The starting design was a 126-residue nanobody (VHH) directed at an AraC family transcriptional regulator from the Bacteroidota/Chlorobiota group.

Target sequence: MNIRIKNMVCDRCLLTVSRIFDELKINLSSLKLGEAVTDRETIPNSIFNKLKSKLSESGFEIIEDKNEVLVNSLKLELMKLARSEASPETRQKLSEHITKKFNRDYNSLAAIFSEMEMTTIGKYFIAQKVEYVKELLEYGELTLSEIAYRLGYSSVSHLSSQFKQLTGITPSAYKISPKTTRQPLDKV

Starting nanobody: QVQLVESGGGLVQAGGSLRLSCAASGNISSFYRMGWYRQTPGSQRELVATIEYSGFSAAGNTNYVDSVKGRFTISGDNAKNTVYLQMSSLKPEDTAVYYCNLLTVDRREGRLLKYWGQGTQVTVSS

All structures and outcomes here were computed, so each verdict reflects a predicted interface and not an assay. Residues are numbered sequentially along each chain, without an antibody numbering scheme.

The nanobody sat against a target helix and a neighbouring strand, mostly through CDR3. Its G110 and L112 made backbone hydrogen bonds with target L33 and L31, respectively, while its V105 and L112 covered target L14. Binder R33, E52 and L103 gathered around target L15. Salt bridges joined binder R107 to target D11 and binder K114 to target D22. This design was the first baseline.

## Variant 1: Y32H/S54Y

In the binder, Y32 of CDR1 had no steady contact with the target, and S54 of CDR2 only grazed target R12. Per the model, Y32H/S54Y probably enhanced recognition of the target, and it became the baseline.

Y54 lay against target R12 and L15, and H32 brushed that leucine, while binder L103 loosened its contact there. An aromatic ring can cover a leucine and the aliphatic stem of an arginine, which may have helped, but neither substitution was tested alone.

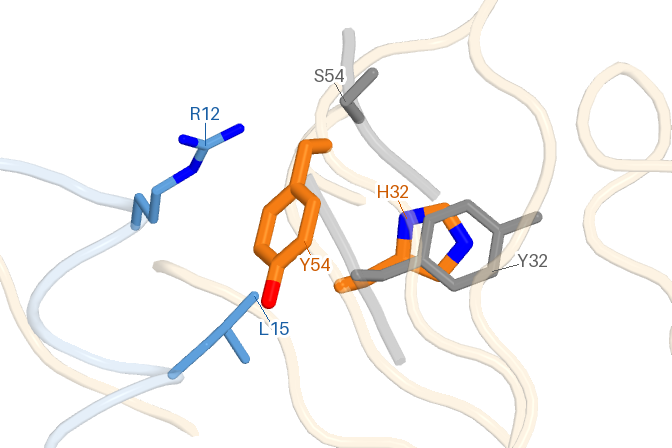
S54Y and Y32H beside target R12 and L15, with old side chains in gray, new ones in orange and target residues in blue. The close-ups each come from a single predicted structure, whose polar contacts are dashed; the text follows the consensus of the predictions, so the two can differ.

## Variant 2: Y54G/L103V

This pair removed the ring covering target R12 and L15 and shortened binder L103, which lightly touched target L15 and S18. Y54G/L103V was predicted to be binding-neutral, so the baseline stayed.

G54 hardly reached target R12, but V103 settled against target L15, binder L112 added contacts with target L15 and S18, and binder K114 bridged to target D22. Either these CDR3 gains offset the missing ring, or the tyrosine mattered less than its contacts suggested.

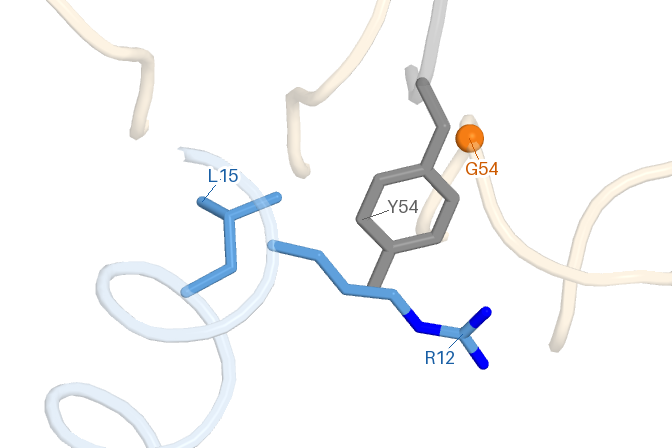
Y54G with target R12 and L15.

## Variant 3: V105Y/G110E

In CDR3, V105 rested on target D11 and L14, and G110 paired its backbone with that of target L33. In the V105Y/G110E variant, the modelled association was far weaker than in the baseline, and the pair was dropped.

Y105 kept the valine's partners, but E110 lost the backbone hydrogen bond and formed a salt bridge with target K80. Binder E52 and R107 also lost packing. Glycine may allow a loop shape that glutamate disfavors, or tyrosine may be too bulky for the valine's place.

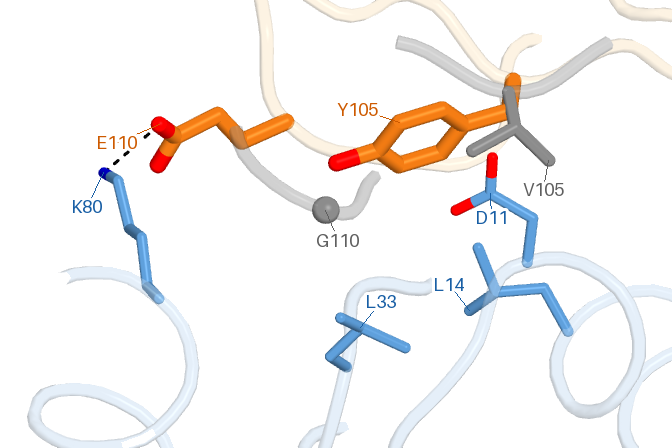
G110E and V105Y with target D11, L14, L33 and K80.

## Variant 4: F31L/Y54T

Two binder aromatics were replaced: F31 of CDR1, which lay on target D11 and R12, and Y54, on target R12 and L15. Compared with the baseline, F31L/Y54T was predicted to preserve affinity, and it was not carried forward.

Leucine retained both of the phenylalanine's partners. T54 only skimmed target R12, which binder F56 now contacted. Position 54 had again lost its ring without a net cost, suggesting that tyrosine was dispensable.

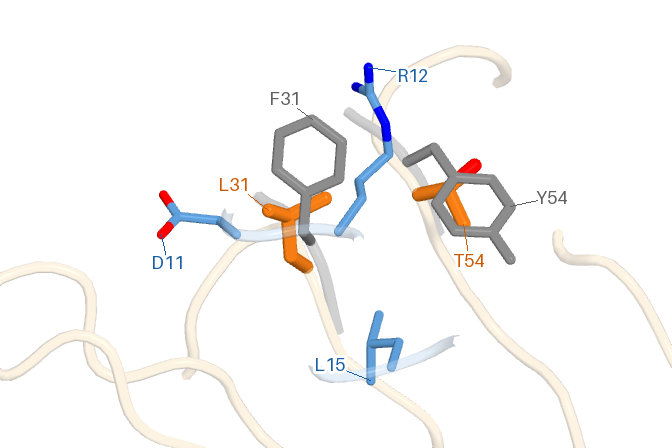
F31L and Y54T near target D11, R12 and L15.

## Variant 5: F31T/R107S

Binder F31 touched target D11 and R12, while R107 in CDR3 leaned on the same aspartate and formed a salt bridge with it. Applied to this binder, F31T/R107S was predicted to benefit binding, and it became the baseline.

T31 kept the old contacts and added target L15, whereas S107 only just reached target D11. Binder L103 regained its packing against target L15 as binder E52 lost its own. Small hydroxyl side chains may suit this charged end of the helix, and the salt bridge appeared unnecessary, although the two contributions could not be separated.

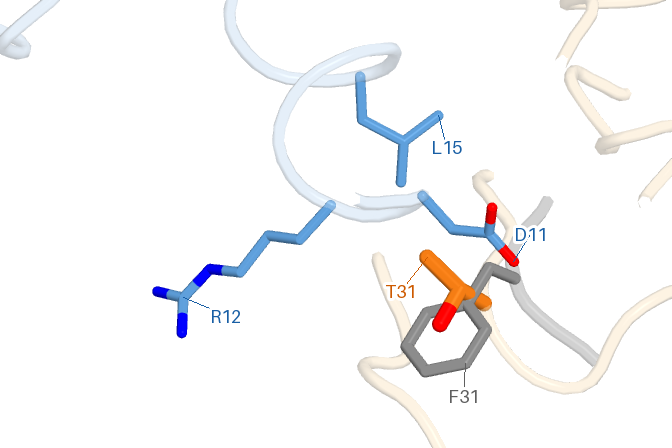
F31T with target D11, R12 and L15.

## Variant 6: T31N/L103S

Binder T31 contacted target D11, R12 and L15, and binder L103 also rested on that leucine. The computed consequence of T31N/L103S was preserved binding, leaving the baseline unchanged.

N31 held only target D11, and S103 scarcely met target L15. Elsewhere, binder R33 gained a hydrogen bond to target S18 and contact with target R19, and framework Y37 hydrogen-bonded to target D22. Gains farther along the helix may have balanced the lost packing.

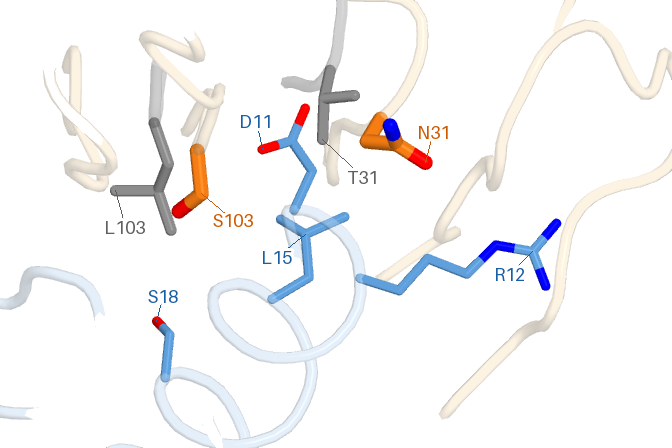
T31N and L103S beside target D11, R12, L15 and S18.

## Variant 7: L103A/T104N

Of these CDR3 neighbours, L103 lay against target L15 and T104 had no lasting target contact. According to the model, L103A/T104N probably improved recognition, and it was adopted as the baseline.

A103 grazed target L15, and N104 had no steady partner. Binder R33 again engaged target S18 and R19, and binder Y37 bonded to target D22. A smaller residue at 103 may let the helix settle against these side chains. However, T31N/L103S gained the same contacts without improving, so they cannot be the whole explanation. Keeping binder T31 or adding N104 may have made the difference.

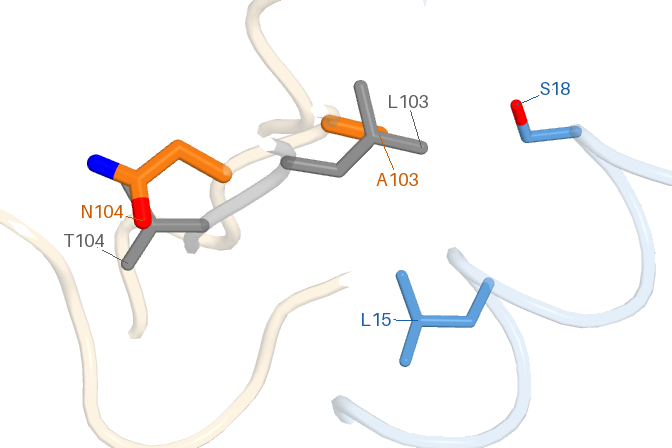
L103A and T104N with target L15 and S18.

## Variant 8: E52D/A58S

In CDR2, E52 now touched target L15 and formed a salt bridge with target R19, while A58 made no steady contact. E52D/A58S was binding-neutral in the prediction and was not kept.

D52 preserved both interactions, and S58 stayed out of the interface. Binder R33 traded its bonds to target S18 and D22 for packing against target L15. The shorter acid probably sufficed because it still reached the target arginine.

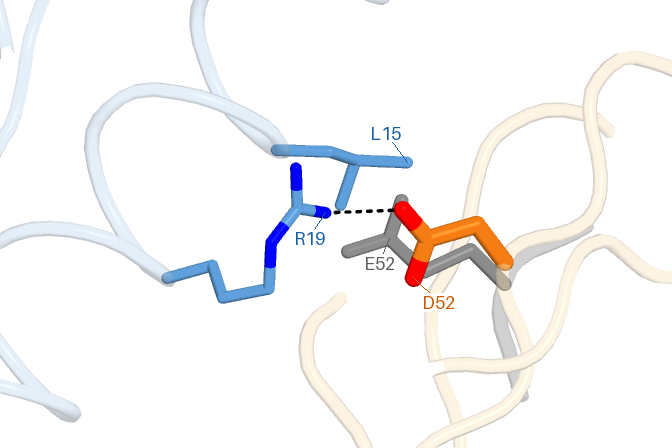
E52D beside target L15 and R19.

## Variant 9: F56R/A58S

Neither F56 nor A58 of CDR2 consistently touched the target in the baseline. In the F56R/A58S variant, predicted binding was about as strong as before, and the baseline stood.

The new side chains found no steady partners either, and framework E46 lost contact with target K25. These positions probably tolerated changes in charge and polarity because they lay outside the interface.

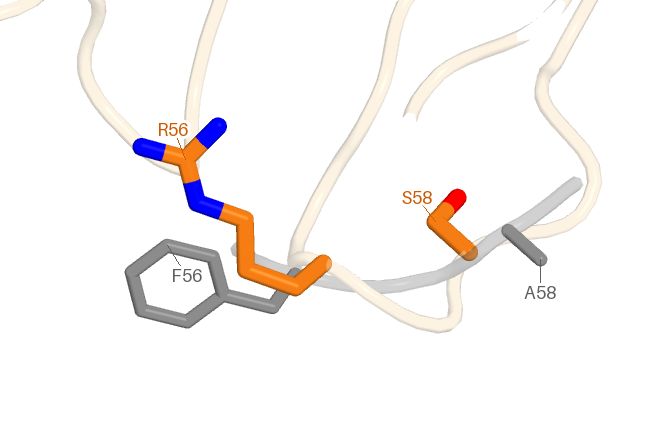
F56R and A58S, with no target residue close enough to be drawn.

## Variant 10: E52D/F56R

This variant shortened binder E52, the partner of target L15 and R19, and replaced the noncontacting F56. Relative to the baseline, E52D/F56R was predicted to maintain affinity, and it was set aside.

D52 again kept its packing and salt bridge, and R56 remained unengaged. As in the other E52D variant, binder R33 gave up its bonds to target S18 and D22 and lay against target L15, suggesting that those polar links were replaceable.

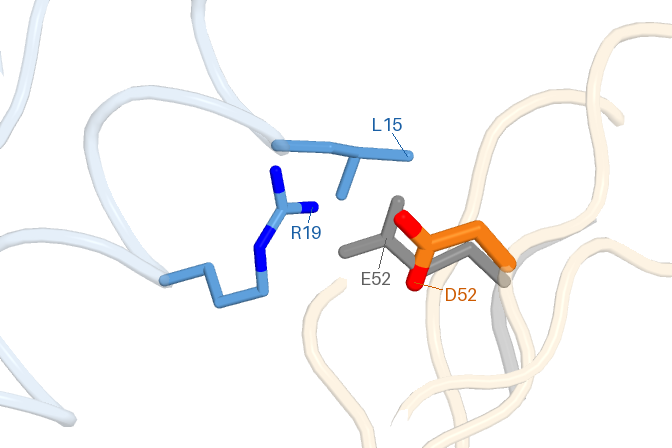
E52D with target L15 and R19.

## Variant 11: E52L/L112I

Binder E52 met target L15 and R19. Binder L112 nestled among target L14, L15, S18 and L31, sharing a backbone hydrogen bond with the last. Applied to the baseline, E52L/L112I was predicted to be severely detrimental to binding and was rejected.

L52 still touched target L15 but could not form the salt bridge. I112 lost both the contact with target S18 and the backbone bond. Isoleucine branches next to the backbone and may have disturbed pairing with the strand, though removing the charge opposite target R19 could also explain the loss.

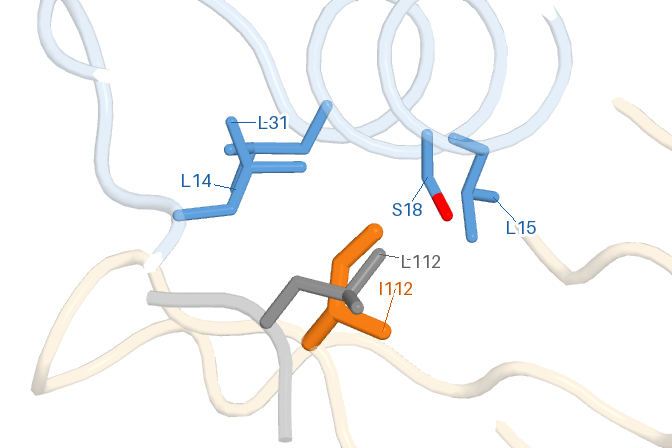
L112I among target L14, L15, S18 and L31.

## Variant 12: R33Q/F56R

Binder R33 hydrogen-bonded to target S18 and the backbone of target L15, lay along target R19 and bridged to target D22. Binder F56 had no steady partner. The modelled consequence of R33Q/F56R was preserved binding, and the baseline was retained.

Q33 merely rested on target L15, and framework Q44 and E46 let go of target K25. The contacts did not explain why so much could be lost without penalty, but the arginine's network appeared dispensable.

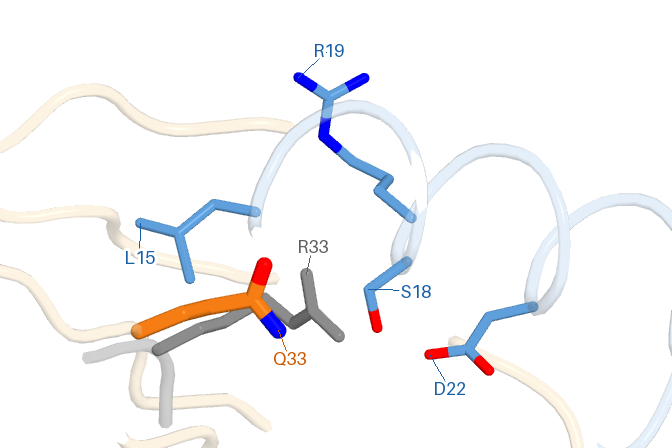
R33Q with target L15, S18, R19 and D22.

## Variant 13: R111T/L112Y

In CDR3, R111 lay against target K32, while L112 spanned target L14, L15, S18 and L31. Per the model, R111T/L112Y probably impaired recognition greatly, and it was discarded.

T111 had no steady contact. Y112 hydrogen-bonded to target S18 and still touched target L31, but lost the backbone bond and its packing against target L14 and L15. The larger, more polar ring probably fitted this leucine-rich patch poorly, although losing binder R111 may have contributed.

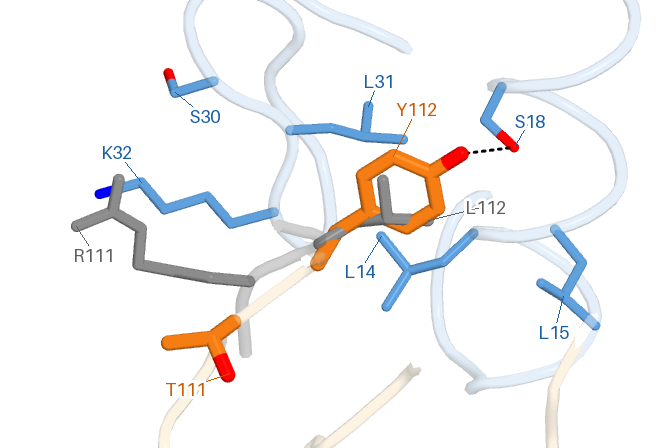
L112Y and R111T with target L14, L15, S18, S30, L31 and K32.

## Variant 14: R33L/L112M

These substitutions replaced binder R33, which reached target L15, S18, R19 and D22, and binder L112, which linked the helix to target L31. R33L/L112M was a predicted loss for binding, so the baseline remained.

M112 kept all of the leucine's contacts, including the backbone bond. The new leucine at binder position 33 only brushed target L15, and binder V105 lost contact with that residue. Since glutamine had been tolerated, position 33 may need polarity more than charge. Alternatively, flexible methionine may have paid more to hold the same contacts.

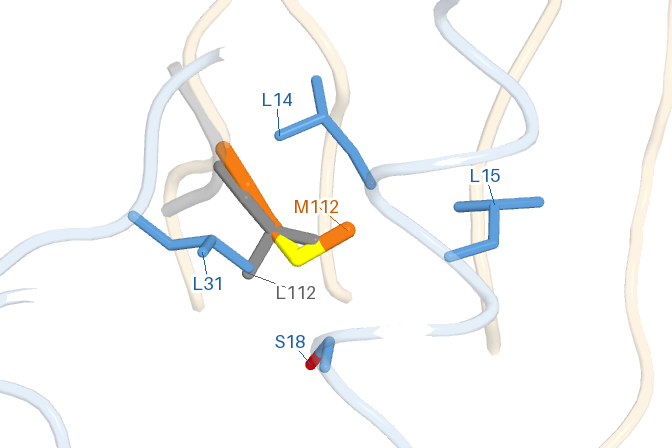
L112M among target L14, L15, S18 and L31.

## Variant 15: E52Y/V105R

Binder E52 contacted target L15 and R19, and binder V105 sat on target D11, L14 and L15. In the E52Y/V105R variant, computed binding was far weaker than in the baseline, and neither substitution was kept.

The model could not place this nanobody reliably, so no new contacts could be read. Plausibly, a long, charged arginine did not fit the valine's largely nonpolar site, while tyrosine removed the acid facing target R19.

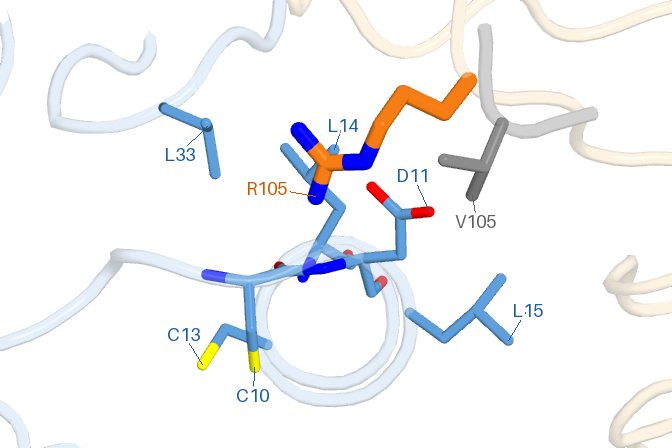
V105R laid onto the baseline's pose, with target C10, D11, C13, L14, L15 and L33.

## The resulting design and what the target favors

The best design was variant 7, which carried F31T/Y32H/S54Y/L103A/T104N/R107S relative to the start. It was predicted to bind far better than the starting nanobody, and its interface was modelled with confidence.

Final nanobody: QVQLVESGGGLVQAGGSLRLSCAASGNISSTHRMGWYRQTPGSQRELVATIEYYGFSAAGNTNYVDSVKGRFTISGDNAKNTVYLQMSSLKPEDTAVYYCNLANVDSREGRLLKYWGQGTQVTVSS

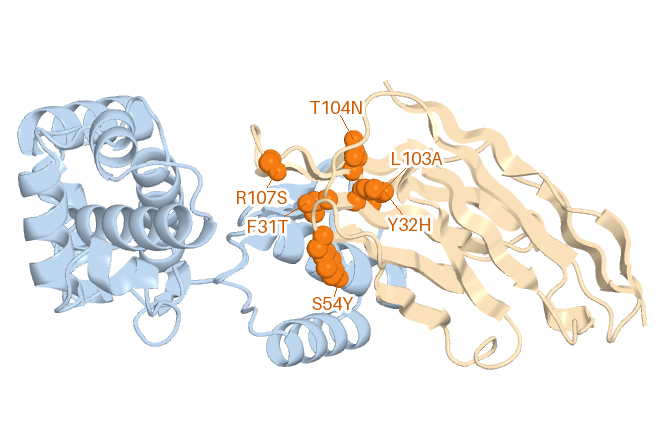
The whole final complex, with the target in pale blue, the binder in pale orange and side chains that differ from the start as orange spheres.

The predictions favor a CDR3 that pairs its backbone with target L31 and L33 while covering target L14 and L15. In this binder, that meant glycine at 110, leucine at 112 and a compact nonpolar valine at 105, with R111 alongside target K32. They also favor an acid of either length at binder position 52, opposite target R19, and a polar residue at binder position 33. Small side chains at binder positions 31, 103 and 107 accompanied the gains, while 54, 56 and 58 were permissive.

The predictions argue against bulky or charged residues at binder positions 105 and 110, against replacing L112 even with isoleucine or methionine, and against hydrophobic residues at 33 or 52. Because every variant changed two positions, these preferences remain inferences. The most consistent warning concerned the backbone: every variant seen to lose a backbone hydrogen bond to target L31 or L33 was predicted to bind far worse.